Designing an antibody against NusG

The target is the bacterial transcription antitermination protein NusG: MARQINTGERNWYAIHTYAGYEDNVARNLKQRIQSLAKEDKIFNVIVPKEKKIKIRGGKRETIEEKIYPGYVLVEMIVTDDSWYVVRNTPSVTGFIGAGTIPTPLSKEEVDSLMKRMGWSV

The starting antibody Fv, with heavy (HC) and light (LC) chains each numbered sequentially: VH: EVQLVESGGGLVKPGGSLKLSCAASGFTFSSYSMSWVRQTPEKRLEWVAMIQHNGNQKYYPDSVKGRFTISRDNAKNTLYLQMSSLRSEDTAMYYCARRDFLGQFEYWGQGTLVTVSS VL: DIQMTQSPASQSASLGESVTITCLASQTIYNALAWYQQKPGKSPQLLIYAASKLGDGVPSRFSGSGSGTKFSFKISSLQAEDFVSYYCQQGLNTLTTFGGGTKLEIK

Co-folded model of the target and the binder:
Amino acid sequence: MARQINTGERNWYAIHTYAGYEDNVARNLKQRIQSLAKEDKIFNVIVPKEKKIKIRGGKRETIEEKIYPGYVLVEMIVTDDSWYVVRNTPSVTGFIGAGTIPTPLSKEEVDSLMKRMGWSV
Amino acid sequence: EVQLVESGGGLVKPGGSLKLSCAASGFTFSSYSMSWVRQTPEKRLEWVAMIQHNGNQKYYPDSVKGRFTISRDNAKNTLYLQMSSLRSEDTAMYYCARRDFLGQFEYWGQGTLVTVSS
Amino acid sequence: DIQMTQSPASQSASLGESVTITCLASQTIYNALAWYQQKPGKSPQLLIYAASKLGDGVPSRFSGSGSGTKFSFKISSLQAEDFVSYYCQQGLNTLTTFGGGTKLEIK
């Protein structure tokens, strides 16, 4: 089945990566966006992390923990070429979606995620 | 709070038709993909339909393809499952479930029972 | 389709013991696996996502591990309310599939 591309609509999408490669994928994708001149279609790449308080030896430590291991979030307008740039980034295993068609995150999913990361909405 | 309430289940003869409804509240219904998942008398969980947030894409397993149609009315916050050519193996509790971006279901309704019997 | 083979189908155990449930995927699903608990007469409840991450409010005695094709779900220090049914589910693609389930019974 052909994938459905929703041109013109800017949404957040999830891509799956090998666990442990999320930061590498984000860095590589940011570089590919610039080198392939796709800044007009691919706007943000983030690895969702939240701060956690961990007590070790009676001391409080702040750590960052990945909210969704194996996932990277990308804000983009999905076209054939923007999809190709993202999908062919090393260690990307695919877009999360319905069959072959990327499914955007819901408004509540975006808002909740931004809040957990400490971002303004 | 998120609520999903199914209705429309009942007893139907083989070859018959039935339409299930799911009323959604407590979230932006039009921004979520939705699914129907059934549980058989043997307690197996089987996904039977999925519809994207905007209604443009619908997906079914082979076991129900051509017999079931999922639909949604985003203005009424309602999900539907039109079932036709029902068979005894379609007997199950039918759940409405909200699909997250990980492909998982944190919120389910209480279910509506469909019994297909002579 | 990605088949999920869950074992055992049933398991007896005593209060305070630990149990492990296994799911095998017919092809790699990376870490795209969820675990659900289902109490009698209720709908399933998500416990674990991304193979190993606990859902909000889920007790720490529940844990999950694995990647690729083999996944494990463990309950440590079993409590009376844990003797119910459990299911794995792959979330990698639209053709969602569940394991066959495991019923946990008190000895």
């Amino acid at each position: 089945m052909a994938r459905q591309i929703n041109t013109g609509e800017r949404n957040w999408y999830a891509i799956h990566t090998y666990a442990g490669y999320e930061d590498n994928v984000a860095r590589n994708l940011k570089q590919r966006i610039q080198s392939l001149a796709k800044e007009d279609k691919i706007f943000n790449v983030i690895v969702p992390k939240e701060k956690k308080i961990k007590i070790r030896g009676g001391k409080r430590e702040t750590i960052e923990e990945k909210i969704y291991p194996g996932y990277v979030l990308v804000e983009m307008i999905v076209t054939d070429d923007s999809w190709y740039v993202v999908r062919n980034t090393p260690s990307v295993t695919g877009f999360i979606g319905a069959g072959t068609i990327p499914t955007p995150l819901s408004k509540e999913e975006v808002d909740s995620l931004m809040k957990r990361m400490g971002w303004s909405v | 709070e998120v609520q999903l309430v199914e209705s429309g289940g009942g007893l139907v003869k083989p070859g018959g038709s039935l339409k299930l409804s799911c009323a959604a509240s407590g979230f932006t219904f039009s921004s979520y993909s939705m699914s129907w998942v059934r549980q058989t008398p043997e307690k197996r969980l089987e996904w039977v339909a999925m519809i994207q947030h905007n209604g443009n894409q619908k997906y079914y397993p082979d076991s129900v393809k051509g017999r079931f149609t999922i639909s949604r009315d985003n203005a009424k916050n309602t999900l539907y499952l039109q079932m036709s050519s029902l068979r005894s193996e379609d007997t199950a509790m039918y759940y409405c479930a909200r699909r997250d971006f990980l492909g998982q279901f944190e919120y389910w309704g209480q279910g509506t029972l469909v019994t297909v019997s002579s | 389709d990605i088949q999920m083979t869950q074992s055992p189908a049933s398991q007896s155990a005593s209060l305070g013991e630990s149990v492990t449930i296994t799911c095998l995927a017919s092809q790699t699903i990376y870490n795209a696996l969820a675990w659900y608990q289902q109490k009698p007469g209720k709908s399933p409840q998500l416990l674990i996502y991304a193979a190993s991450k606990l859902g909000d409010g889920v007790p720490s005695r529940f844990s999950g591990s694995g990647s690729g094709t083999k996944f494990s779900f463990k309950i440590s220090s079993l409590q009376a309310e844990d003797f119910v049914s459990y299911y794995c589910q792959q979330g990698l693609n639209t053709l969602t599939t569940f394991g066959g389930g495991t019923k946990l019974e008190i000895k």

Every structure and binding effect here is a computer prediction, not a measurement.

What happens with HC Q52->Y, LC N31->T and LC G91->H? HC Q52 hydrogen-bonds to target T103, LC N31 to target H16 and the P69 backbone, and LC G91 has no steady contact.

Prediction: The candidate is more likely to bind, by the model, and becomes the parent sequence. HC Y52 lies against target A98, I101 and T103 and hydrogen-bonds to the A98 and I101 backbone. LC T31 keeps both bonds, while LC H91 grazes target Y71. The tyrosine's broad coverage of the loop is a plausible cause, though untested alone.

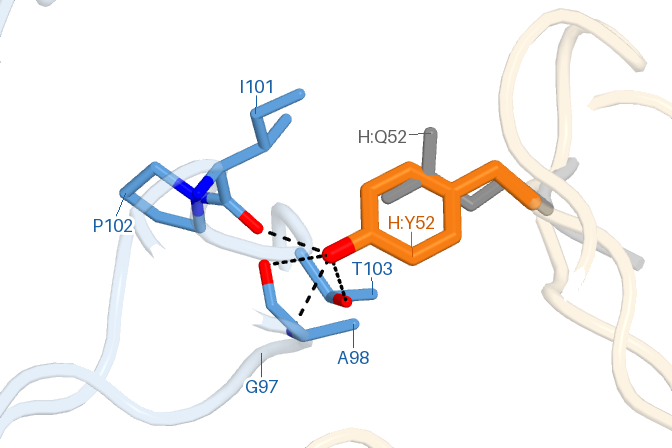
HC Q52->Y near target A98, I101 and T103, with the old side chain gray, the new one orange and the target blue. Here and below, any dashes link polar atoms that lie close in one sampled model; the text goes by what most predictions agree on, which may be fewer bonds.

How about HC Y52->S, HC D100->T and LC K53->R? HC Y52 covers that loop, HC D100 brushes target E109, and LC K53 forms a salt bridge with target E65.

Prediction: Binding is less likely in the model. Serine loses the loop contacts, and threonine still only brushes E109. Arginine keeps the bridge but sits near the target's positive K52. Lost packing and charge repulsion may both contribute.

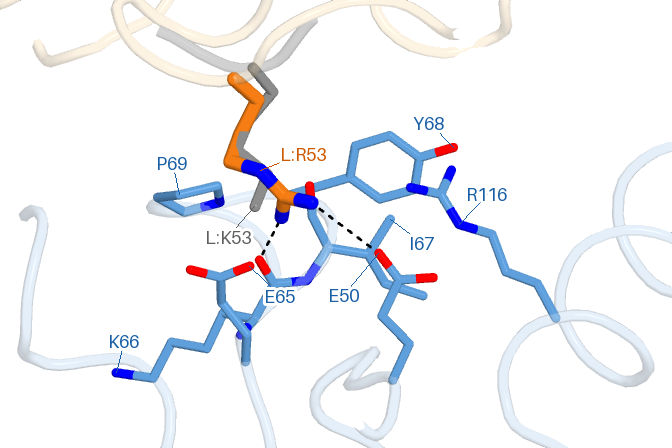
LC K53->R near target E50, E65, K66 and P69.

What do HC Y52->R, HC F101->R and LC Y30->A do? Besides the loop tyrosine, these replace HC F101, nestled among target A14, Y68, L105 and E109, and LC Y30, resting on target H16, Y18 and T93.

Prediction: The model finds this candidate far less likely to bind and cannot place it reliably. Three aromatic contacts go at once, and burying arginine in the largely greasy pocket around HC F101 would probably be costly.

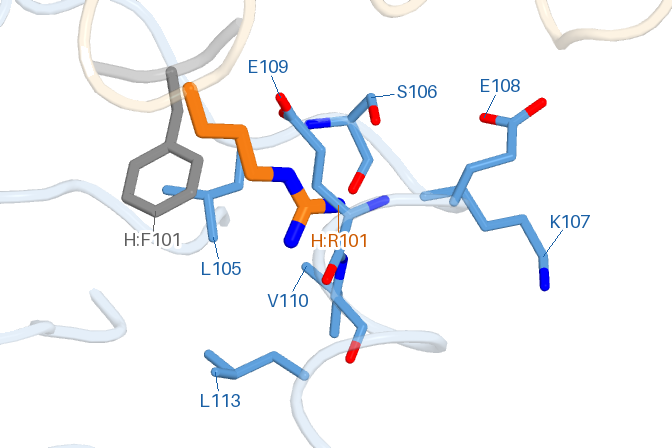
HC F101->R, overlaid on the parent's pose, near target L105, E109 and L113.

What follows from HC Q57->E and HC L102->I? HC Q57 touches target I101, and HC L102 leans on target Y68 and Y71.

Prediction: By the model, binding is more likely, so both replacements enter the parent sequence. Each keeps its partners, and HC F101 now also reaches target L113. Isoleucine's branched shape may help seat the neighboring ring, but the contacts say little about why the pair helps.

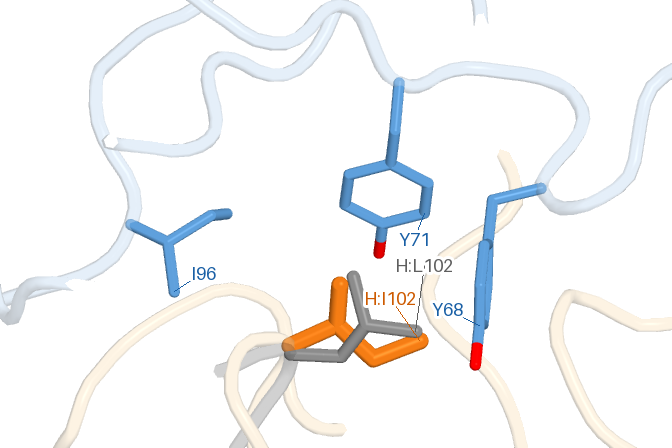
HC L102->I beside target Y68, Y71 and I96.

What if HC Y52->S is paired with HC H53->Y? HC Y52 now touches target I5 as well as its loop, and HC H53 rests on target P104.

Prediction: This pair is far less likely to bind, by the model. Serine again finds no steady partner, and HC Y53 meets target S106 instead of P104. HC Y32 loses its hydrogen bond to S106. The new ring apparently cannot make up for the one removed.

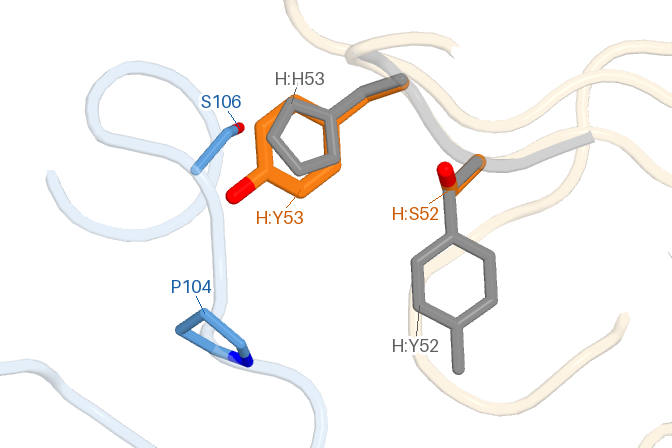
HC Y52->S and H53->Y near target P104 and S106, with the parent overlaid on the new pose.

How do HC Y32->F, N56->F and D100->N fare? HC Y32 hydrogen-bonds to target S106 and lies along E108 and E109. HC N56 has no steady contact, and HC D100 skims target E109.

Prediction: The modelled chance of binding falls. Neither phenylalanine settles on the target, and HC N100 only skims target Y68 and E109. The polar surface facing HC position 32 may suit tyrosine better than a bare ring.

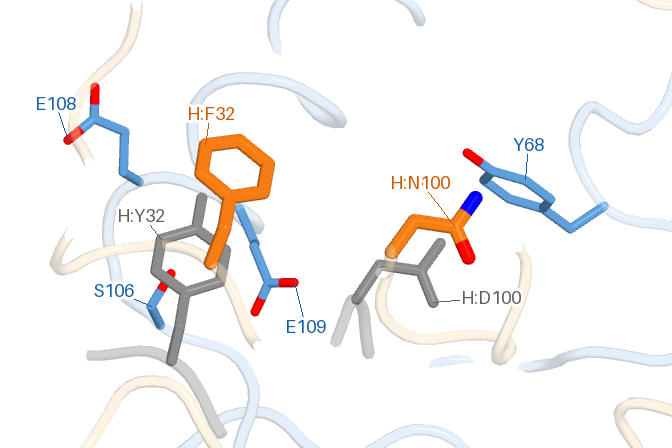
HC Y32->F and D100->N near target Y68, S106, E108 and E109.

What about HC T28->N, Y52->N and R99->Y? HC T28 makes side-chain and backbone hydrogen bonds to target E108, HC Y52 spans target A98 to T103, and HC R99 grazes target I96 and T103.

Prediction: The candidate is less likely to bind in the model. HC N28 just reaches E108, HC N52 just reaches A98, and HC Y99 holds no contact. Asparagine is probably too small and polar to cover the loop.

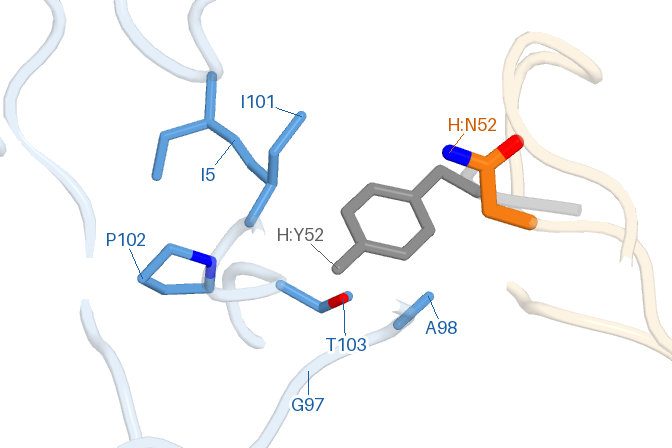
HC Y52->N near target A98, I101 and T103.

Where do HC T28->S, HC Y52->L and LC Y49->L lead? The first two positions meet target E108 and the A98 loop. LC Y49, a framework residue, lies on target Y68 and hydrogen-bonds to the I67 backbone.

Prediction: The model rates binding about as likely as before, and the parent sequence stays. The pose shifts. HC S28 lets go of E108, HC L52 touches only T103, and LC L49 grazes Y68. Meanwhile, HC F101 gains target L73 and HC H53 gains target S106. New packing may offset the lost hydrogen bonds, with leucine keeping some hydrophobic cover on the loop.

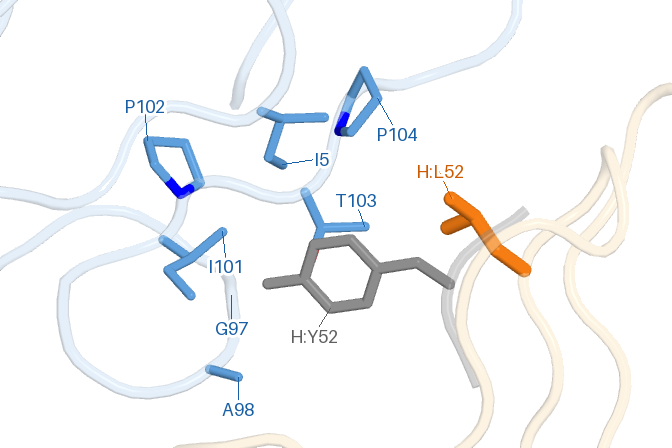
HC Y52->L near target A98, I101, T103 and P104.

What is the effect of HC D100->A with F101->W? HC D100 has only a glancing contact with target E109. HC F101 sits among target A14, Y68, L105 and L113, and its backbone hydrogen-bonds to E109.

Prediction: Binding becomes far less likely, by the model, with no dependable pose. Tryptophan may be too bulky for the pocket, although losing the aspartate could also disturb the antibody's loop.

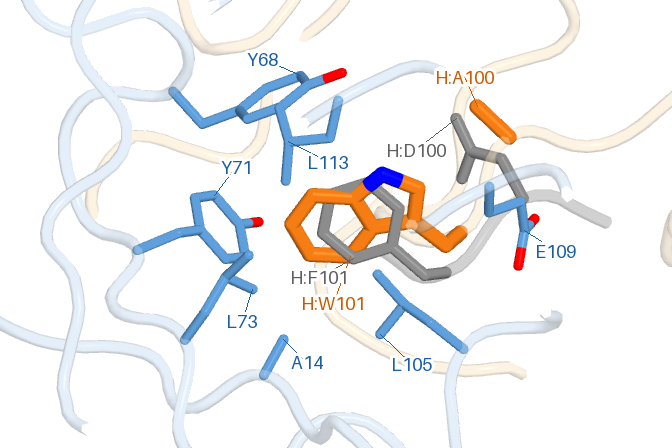
HC F101->W and D100->A near target A14, Y68, L105, E109 and L113.

How does the antibody respond to HC Y52->H, LC Y30->W and LC T31->Y? HC Y52 lies on the target's A98 loop, LC Y30 on target H16, Y18 and T93, and LC T31 hydrogen-bonds to H16.

Prediction: The model gives no trustworthy complex, and the candidate is far less likely to bind. Two enlarged neighbors may crowd the surface around H16, while histidine is smaller and more polar than tyrosine. Their effects cannot be separated.

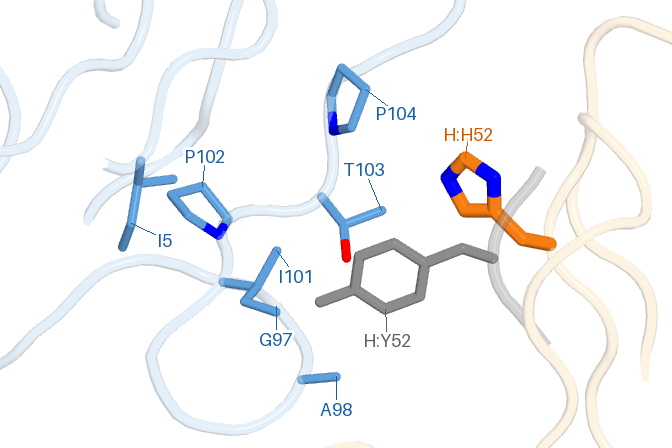
HC Y52->H near target I5, A98, I101 and T103.

What comes of HC Y32->A, LC Y49->R and LC K53->R? HC Y32 contacts target S106, E108 and E109, LC Y49 target I67 and Y68, and LC K53 target E65, K66 and P69.

Prediction: Modelled binding is less likely. Alanine loses contact, and LC R49 stays on Y68 without the bond to I67. LC R53 forms a salt bridge with target E50, but both arginines approach target R116, and R53 also nears target K52. Repulsion and the missing HC ring may outweigh that bridge.

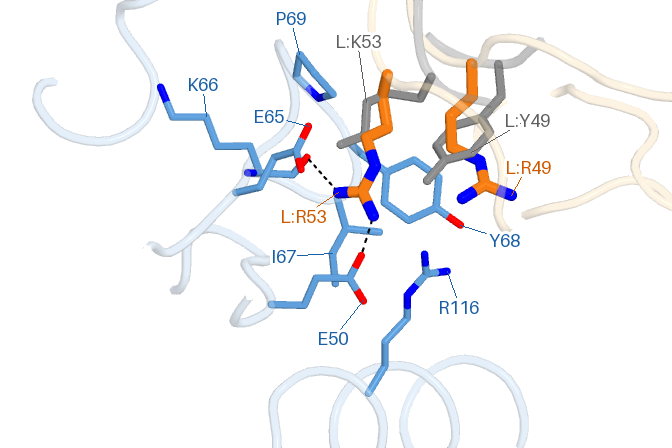
LC K53->R and Y49->R near target E50, E65, Y68 and R116.

And LC Y30->F with T31->K? Both original residues touch target H16, the tyrosine by packing and the threonine through a hydrogen bond.

Prediction: By the model, this candidate is less likely to bind. LC F30 keeps target Y18 and T93, while LC K31 lies against target A19 and P69. Neither holds H16, which may explain the decline.

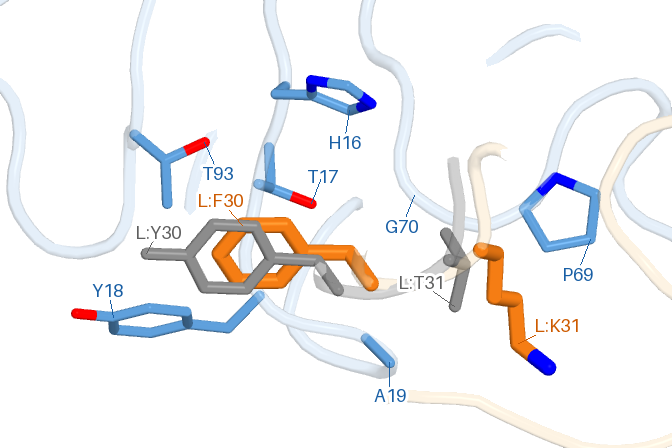
LC Y30->F and T31->K near target H16, Y18, A19, P69 and T93.

What changes with HC F29->V, HC Q104->A and LC Y30->I? Neither HC residue has a steady target contact, while LC Y30 covers target H16, Y18 and T93.

Prediction: The candidate is more likely to bind, by the model, and takes over as the parent sequence. Isoleucine keeps all three partners, so a ring seems unnecessary there. The pose shifts, and HC S31 hydrogen-bonds to target S106 and E108 as HC Y32 leaves S106. The two replaced HC residues still have no steady contact, but might act through loop shape.

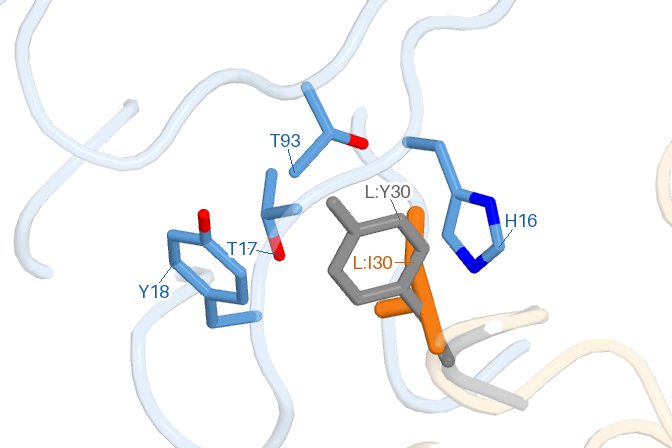
LC Y30->I near target H16, Y18 and T93.

What results from HC T28->I, HC F101->S and LC L92->T? HC T28 hydrogen-bonds to target E108, HC F101 fits among target A14, Y68, L73 and L105, and LC L92 grazes target H16.

Prediction: The model cannot settle on a pose and finds binding far less likely. Serine would leave the hydrophobic pocket mostly empty, probably the main cost, and isoleucine has no hydroxyl to offer E108.

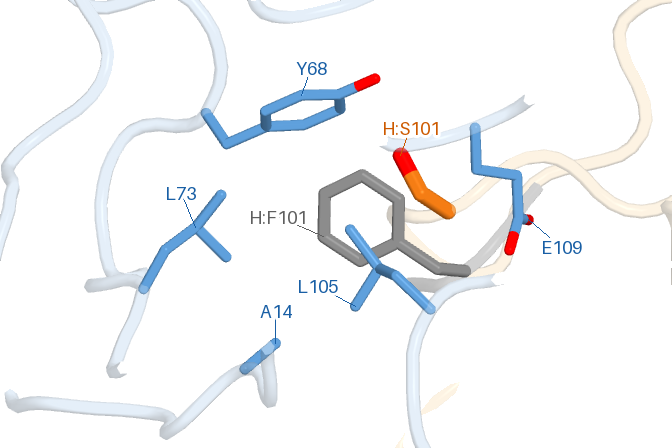
HC F101->S, overlaid on the parent's pose, near target A14, Y68, L73 and L105.

The best design carries HC F29->V, Q52->Y, Q57->E, L102->I and Q104->A, with LC Y30->I, N31->T and G91->H. By the model, it is far more likely to bind than the start, and its interface is confidently predicted: VH: EVQLVESGGGLVKPGGSLKLSCAASGFTVSSYSMSWVRQTPEKRLEWVAMIYHNGNEKYYPDSVKGRFTISRDNAKNTLYLQMSSLRSEDTAMYYCARRDFIGAFEYWGQGTLVTVSS VL: DIQMTQSPASQSASLGESVTITCLASQTIITALAWYQQKPGKSPQLLIYAASKLGDGVPSRFSGSGSGTKFSFKISSLQAEDFVSYYCQQHLNTLTTFGGGTKLEIK

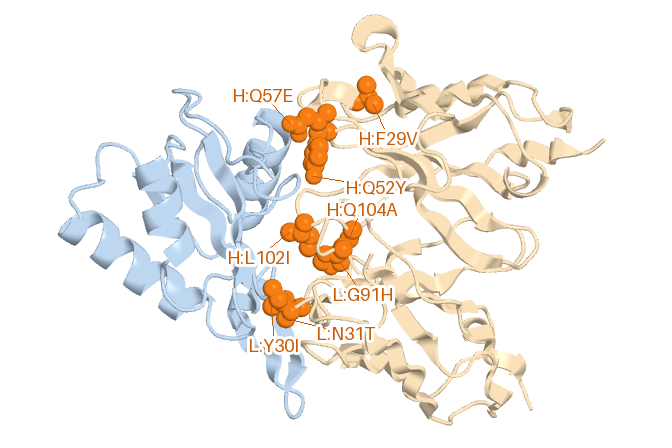
The final complex, with the target pale blue, the antibody pale orange and the replaced side chains as orange spheres.

The predictions favor a hydrophobic center, with phenylalanine at HC 101 against target A14, Y68, L73 and L105, and isoleucine at HC 102 against target Y68 and Y71. HC 52 suits a large side chain that packs on target A98 and T103, preferably tyrosine, though leucine is tolerated in one combination. Near target H16, they favor isoleucine at LC 30 and a small hydrogen-bonding residue at LC 31.

Around the edge, the favored design has hydroxyl-bearing HC T28, S31 and Y32 facing target S106, E108 and E109. LC Y49 meets target I67 and Y68, LC K53 pairs with target E50 and E65, and LC D56 with target R116.

Replacements always come in groups, so individual lessons remain inferences. Still, the predictions argue against arginine, tryptophan or serine at HC 101, small or strongly polar residues at HC 52, losing tyrosine at HC 32, long or bulky side chains at LC 31, and arginines near target K52 and R116.